Design review: a minibinder for a Paenibacillus larvae transcriptional regulator-like protein

A loop leucine stands out on the target, a transcriptional regulator-like protein from Paenibacillus larvae, because both helices of the 65-residue starting minibinder meet it. Elsewhere, the binder lies against largely hydrophobic helices and pairs its second strand with a target strand.

Target sequence: MSQDYDHVKQPAKIKLSENTSKLVAQLLDTLRFMGSTFKNLQPDITLPQFQALVLIHRMGRCYVSDIANHLLITLATSTRLLDSLEQKGYIKRDRNHSGDRRYVMIYMTQQGQDMFEKLVEDHLQMMDKWFTKAFTTGEKETFILLFRKLLDARNSAVI

Starting binder: MPPLDVLMLMMGMMQEGKVRIAVEKEGGSYYAAIYFKEPDNPESKQAEKEFAKFFEMLDRLIDSS

Modelled complex:
Amino acid sequence: MSQDYDHVKQPAKIKLSENTSKLVAQLLDTLRFMGSTFKNLQPDITLPQFQALVLIHRMGRCYVSDIANHLLITLATSTRLLDSLEQKGYIKRDRNHSGDRRYVMIYMTQQGQDMFEKLVEDHLQMMDKWFTKAFTTGEKETFILLFRKLLDARNSAVI
Amino acid sequence: MPPLDVLMLMMGMMQEGKVRIAVEKEGGSYYAAIYFKEPDNPESKQAEKEFAKFFEMLDRLIDSS
Repeated sequence: MSQDYDHVKQPAKIKLSENTSKLVAQLLDTLRFMGSTFKNLQPDITLPQFQALVLIHRMGRCYVSDIANHLLITLATSTRLLDSLEQKGYIKRDRNHSGDRRYVMIYMTQQGQDMFEKLVEDHLQMMDKWFTKAFTTGEKETFILLFRKLLDARNSAVI
Repeated sequence: MPPLDVLMLMMGMMQEGKVRIAVEKEGGSYYAAIYFKEPDNPESKQAEKEFAKFFEMLDRLIDSS
């Protein structure tokens, strides 16, 4: 029976020029490498948990709903993700501030900040071996500057 | 979403097995093909919109002529 399963979903396809397709293929390989490197450096947290910590670090403090909206996940999923981080001592919540879980305030503990900074440092050290083969010192400095400019161009939530 | 936030979302969803993305050639044309594990949930649909915008932006920047 060849087509009894009409629920099979076709992929979304975005047409690319040939040059863009080469860049996208390289980008996808880079993302796979960076994701694997992150997991090896800190297997105790997930990339969505790391993204949450990035947002909390950037904002100083935020609501659970800010995490859910930024990561494109449900409030329930955001809450479970943050429960794990709090159990590990990396964040604190001001529980029952309003009684509504959307408005629970979150901030990073010192332990969380230390772990976050260590993780970033370890990742950069691992990437330095890779970058040293690929770039001159000047090219590395330029890459770091451009990456910071891209990050600075993000709009931070107003606190 | 800003482009770097889209890249982080993409990396996270790929690492968790929620999405697989590949460049595919079909009929002489190239595509970013996006395969969601759960394509019908709202999070996948919203991510699809963000990923599509990101790839379309790259195409305009790299090879619009």

That leucine is target L72, and the target strand runs from A12 to K15. All structures and outcomes here are computed predictions of binding, not measurements. Replacements always refer to the binder, and each variant is built on and compared with the best design so far.

1. E26R/E48K leaves predicted affinity about the same and is not kept. On the binder's first strand, R26 trades a salt bridge with target K13 for a like charge beside it, while K48 on the second helix still touches target A12. The salt bridge appears to contribute little.

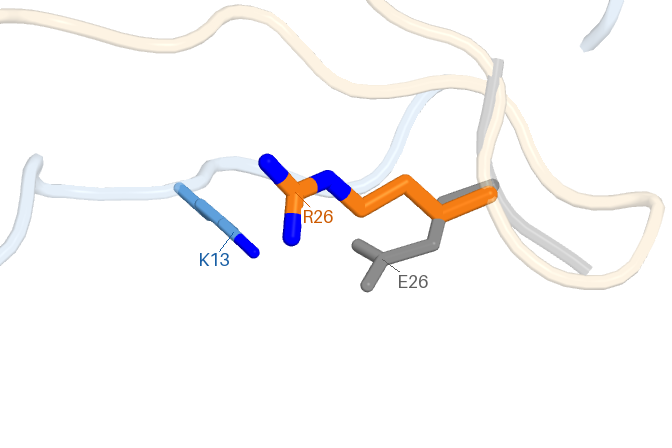
E26R beside target K13, with the old side chain in gray, the new one in orange and target residues in blue. Dashes in these pictures mark polar contacts in a single prediction; only those that persist from model to model count as bonds in the text.

2. Y30T/A32I/Y35Q/D59P comes out behind in the prediction and is dropped. On the second strand, T30 and I32 preserve the backbone pairing and I32 reaches target L16 and V24, but T30 loses target E18 and Q35 loses target P11. In the second helix, P59 gives up the aspartate's hydrogen bonds to target S17 and T20. Proline also tends to disrupt helices, making it a plausible cause, though it is not isolated.

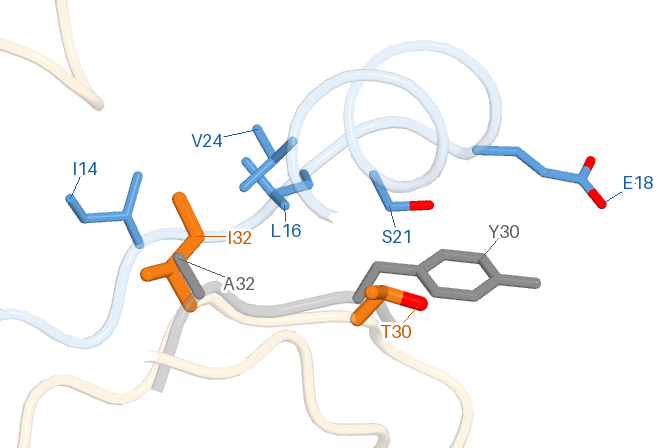
Y30T and A32I with target I14, L16, E18, S21 and V24.

3. With L4Y/Y35E, the prediction hardly moves, so the starting design stays. Position 4 in the first helix goes from no steady contact to grazing target R58. Binder E35 rests against target P11 as the tyrosine did, suggesting that this contact needs no aromatic ring.

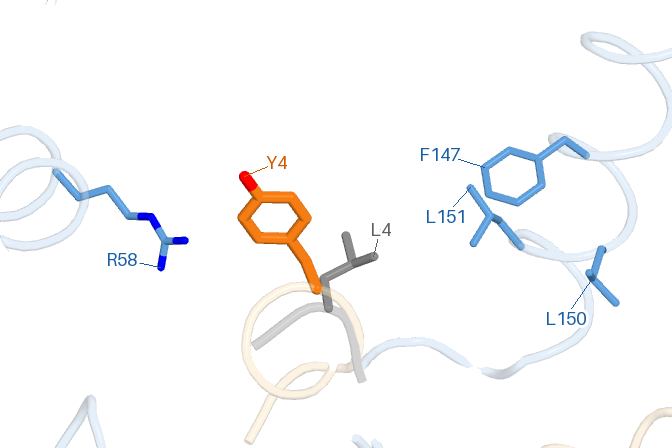
L4Y with target R58, F147, L150 and L151.

4. Y30F/E48Q is expected neither to help nor to hurt, and is set aside. Binder F30 retains the backbone hydrogen bond to target L16 and the contacts with E18 and S21, while Q48 still meets target A12. Both the tyrosine hydroxyl and the glutamate charge seem dispensable.

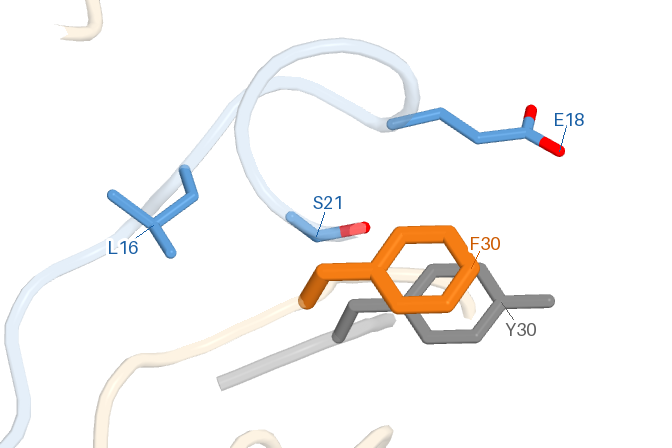
Y30F with target L16, E18 and S21.

5. I34Y/E50W is predicted to strengthen binding and becomes the best design so far. On the second strand, Y34 keeps the backbone bond to target A12 and the contacts with A12 and I14, and adds K13. In the second helix, W50 lies against target L72, which the glutamate only brushed, as other contacts around that leucine rearrange. The rings probably bury more nonpolar surface, but their contributions cannot be separated.

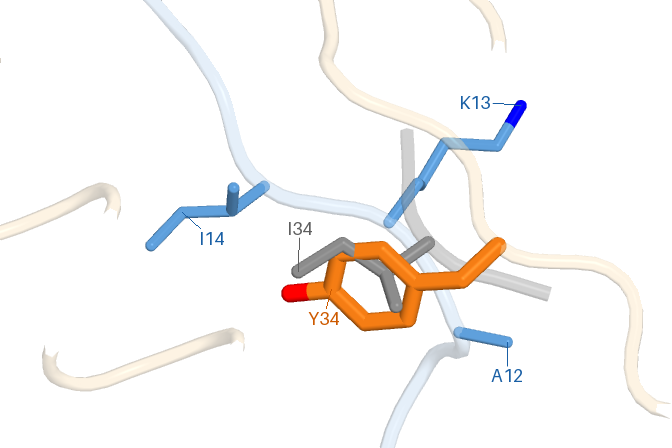
I34Y with target A12, K13 and I14.

6. D40L lowers predicted affinity and is discarded. The binder's loop aspartate forms a salt bridge with target K9, whereas leucine finds no steady partner. The lost bridge may not be the explanation, since exposing a greasy side chain or altering the loop's preferred shape could also be costly.

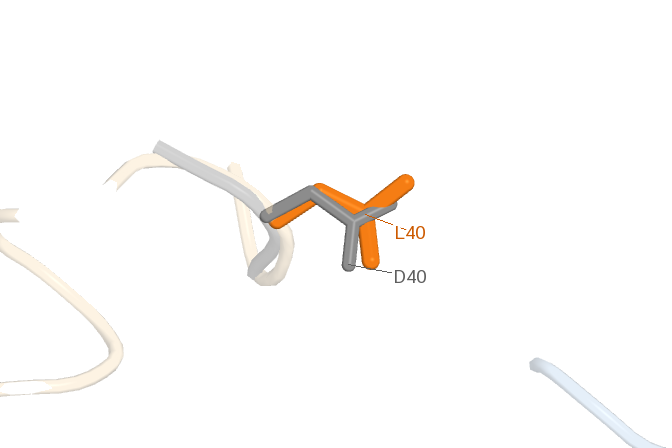
D40L with the old binder laid onto the new pose and no target residue near enough to draw.

7. M11Y/F55W is expected to hurt, and neither replacement is kept. In the first helix, Y11 holds the methionine's contacts with target L31, M34, G35 and L47 and adds a hydrogen bond to the M34 backbone. In the second, W55 extends beyond target I14 and V24 to L16 and L27. These gains do not explain the result, though shifts in neighbouring contacts suggest that the larger rings may crowd the interface.

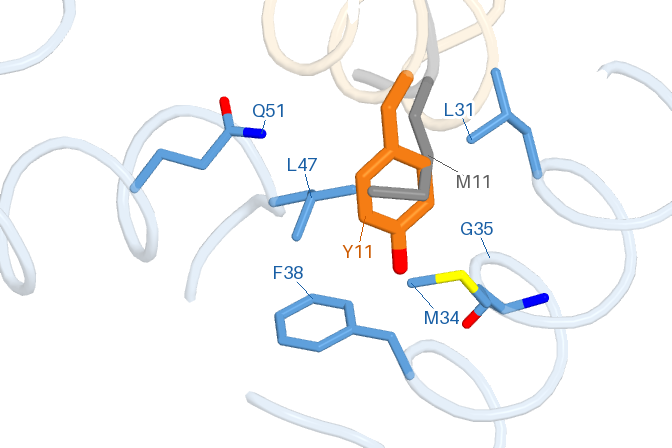
M11Y with target L31, M34, G35, F38, L47 and Q51.

8. E43Q comes out level in the prediction and is not adopted here. Near the start of the binder's second helix, the glutamate skims target T74, T77 and R80, while the glutamine settles against L72. Binder P2 and D5 leave that leucine, so the exchange may be an even one.

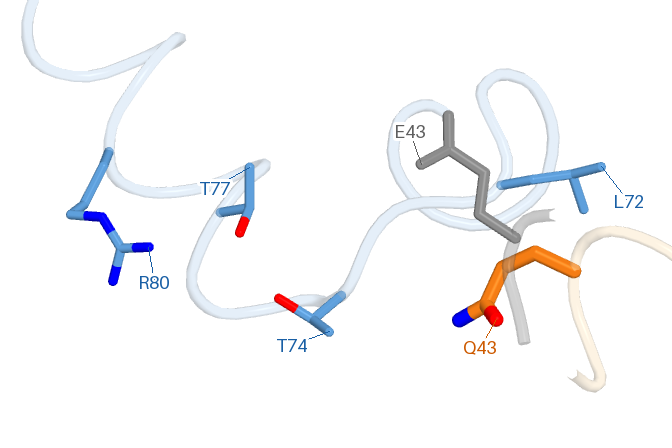
E43Q with target L72, T74, T77 and R80.

9. With L4F/M8F/G12R/E43Q, predicted affinity rises, and all four replacements carry forward. In the first helix, F8 adds target L47 and F50 to the methionine's contact with Q51. Where glycine offered almost nothing, binder R12 lies along target L47, P48 and L71 and hydrogen-bonds to Q51 and the L71 backbone. Arginine suits such a mixed surface, with a nonpolar stem and a hydrogen-donating tip. Binder F4 only grazes target V54, and E43Q was neutral alone, so positions 8 and 12 are the likeliest contributors, though neither is isolated.

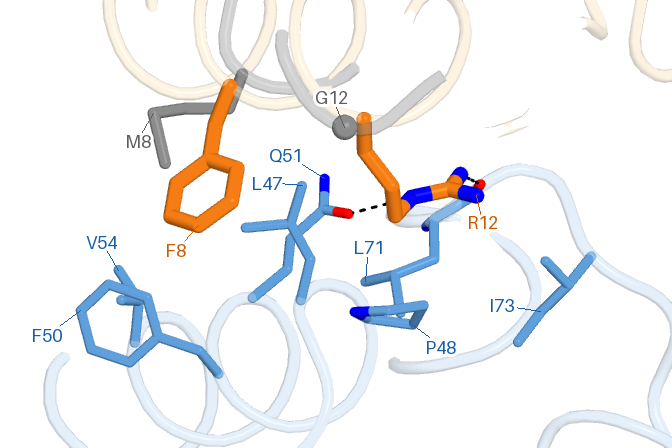
G12R and M8F with target L47, P48, F50, Q51, V54, L71 and I73.

10. P2D/A32V makes no real difference to predicted binding and is left out. Near the binder's N terminus, D2 replaces a faint contact with target R58 with a salt bridge to R154. Binder V32 keeps its backbone bond to target I14 and its contact with L16, and adds V24. Binder F55 meanwhile loses target I14, so gains and losses may cancel.

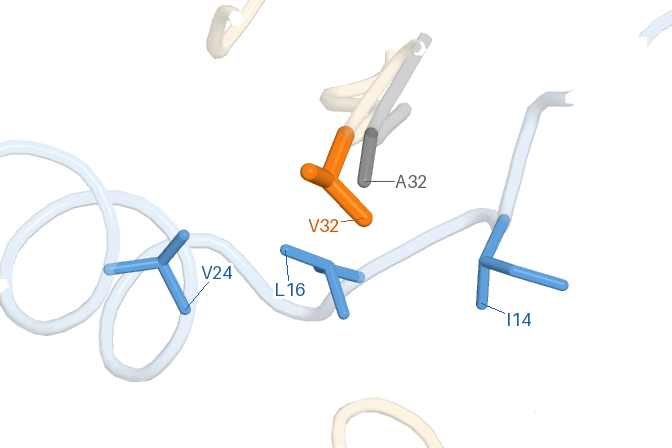
A32V with target I14, L16 and V24.

11. L9Y/A22V/A33G/K37W falls far behind in the prediction and is rejected. Binder Y9 touches target L71 and L72 as the leucine did, while V22, G33 and W37 scarcely reach the target. Binder F8 loses target F50 and binder M1 loses target H70, but the contacts hardly explain so large a drop. Glycine may loosen the pairing strand, or tyrosine may fit poorly beside the target loop.

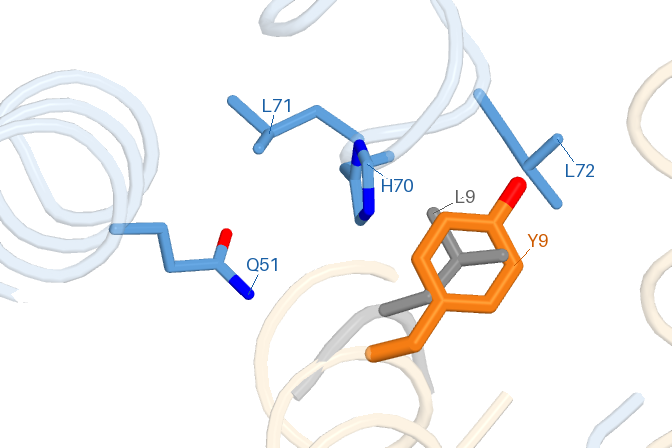
L9Y with target Q51, H70, L71 and L72.

12. L9N comes out ahead in the prediction and becomes the best design so far. This first-helix asparagine retains the leucine's contacts with target L71 and L72 and adds hydrogen bonds to Q51 and the H70 backbone. As the only replacement, it earns the credit. Its small amide probably satisfies polar groups that leucine could not.

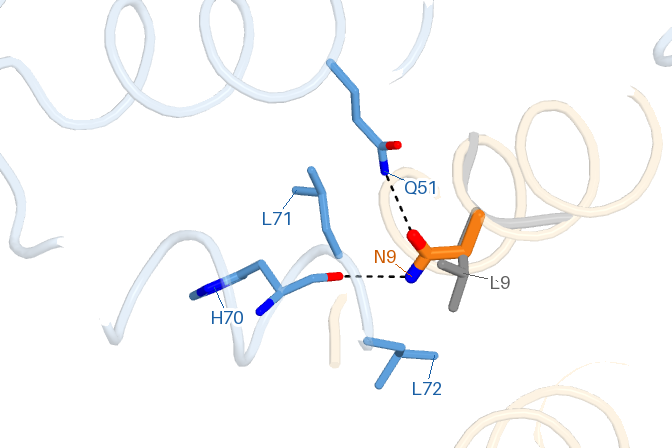
L9N with target Q51, H70, L71 and L72.

13. With E48A, predicted affinity holds steady, and the glutamate stays. Alanine nearly loses touch with target A12, consistent with a tolerant position. The salt bridge between binder D40 and target K9 also disappears without evident cost, which argues against its loss alone explaining variant 6.

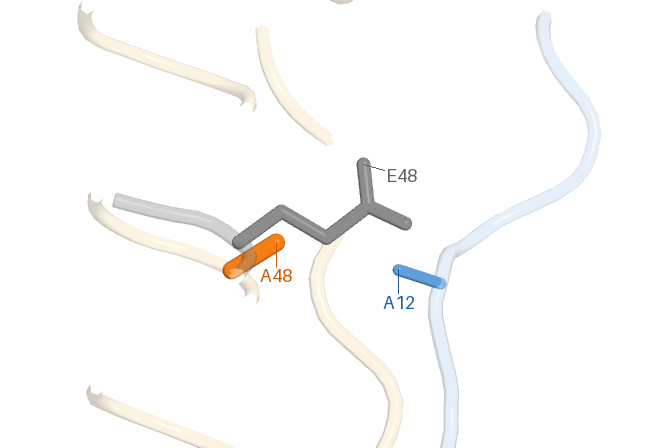
E48A beside target A12.

14. S29D/A33N yields much the same prediction and is not retained. On the second strand, D29 adds a salt bridge to an existing contact with target K15, and N33 reaches target K13 as well as P11. Polar contacts here may do little more than repay the cost of displacing water.

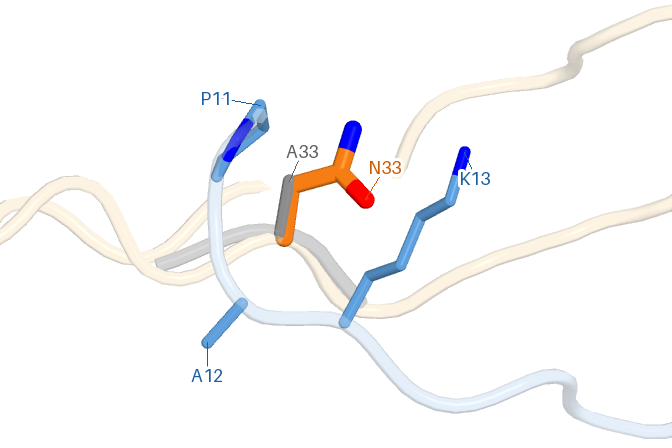
A33N with target P11, A12 and K13.

15. F4L/A32G/A47Y/F55M is predicted to weaken binding greatly and is dropped. Binder G32 keeps its backbone bond but loses target L16, while M55 still meets target I14 and V24. Binder L4 gains target L151. Binder Y47 bonds to the target L71 backbone and presses on L72, which binder N9 no longer touches. A more flexible strand, the missing ring at 55 or crowding at the loop could each contribute.

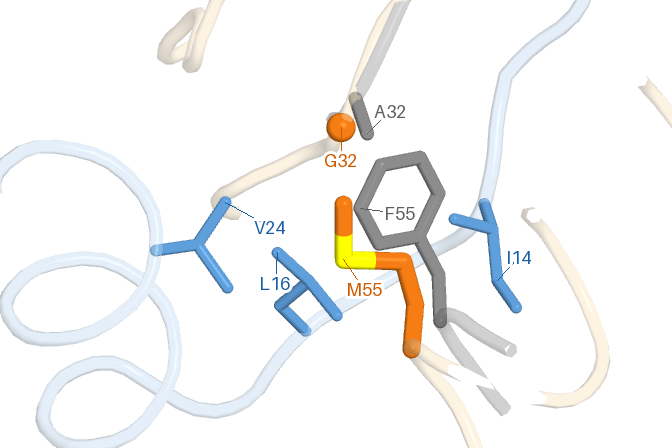
A32G and F55M with target I14, L16 and V24.

16. Y30M leaves expected binding essentially unchanged, so the tyrosine remains. Methionine preserves the backbone bond to target L16 and the contact with S21 but loses E18. Together with variant 4, this suggests that the ring at binder position 30 is optional.

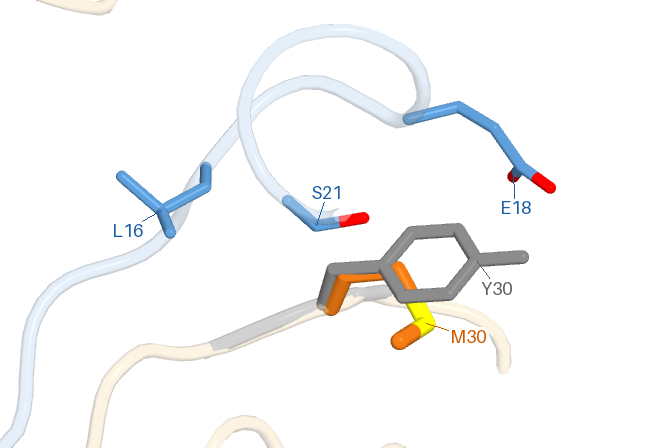
Y30M with target L16, E18 and S21.

The overall best is variant 12, which carries L4F/M8F/L9N/G12R/I34Y/E43Q/E50W. It comes out far ahead of the start in predicted binding, and its interface is modelled with confidence.

Final binder: MPPFDVLFNMMRMMQEGKVRIAVEKEGGSYYAAYYFKEPDNPQSKQAEKWFAKFFEMLDRLIDSS

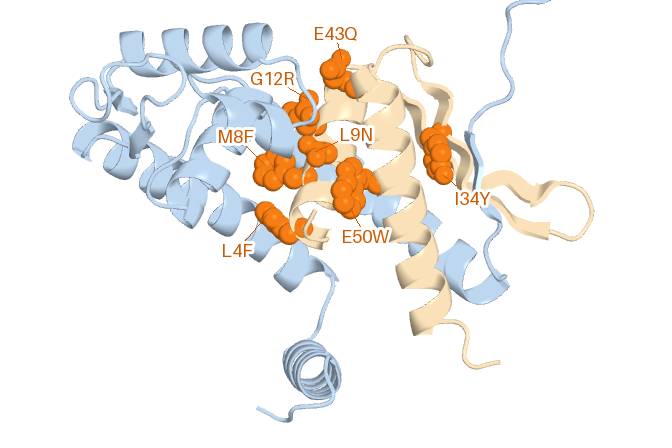
The final complex, with the target in pale blue, the binder in pale orange and side chains that differ from the start as orange spheres.

The predictions favor a first helix that combines nonpolar contact with hydrogen bonds around target Q51 and H70 to L72. A small amide at binder position 9 has the clearest support. Phenylalanine at 8 and arginine at 12 are supported as part of a group, as is the pair of tyrosine at 34, on the target strand, and tryptophan at 50, on target L72.

The favored design also retains binder M10, M11, M14, F54 and F55 against the target helix spanning V24 to G35, with binder D59 hydrogen-bonding to target S17 and T20. Binder positions 30, 32 and 34 pair through their backbones with target L16, I14 and A12. Position 30 accepts tyrosine, phenylalanine or methionine, and 32 accepts alanine or valine.

Added peripheral salt bridges bring little predicted benefit, and leucine at binder position 40 is disfavored. On the weaker evidence of combined replacements, the predictions also argue against glycine in the binder's pairing strand, proline at 59, and bulkier aromatic side chains at 9, 11, 47 and 55.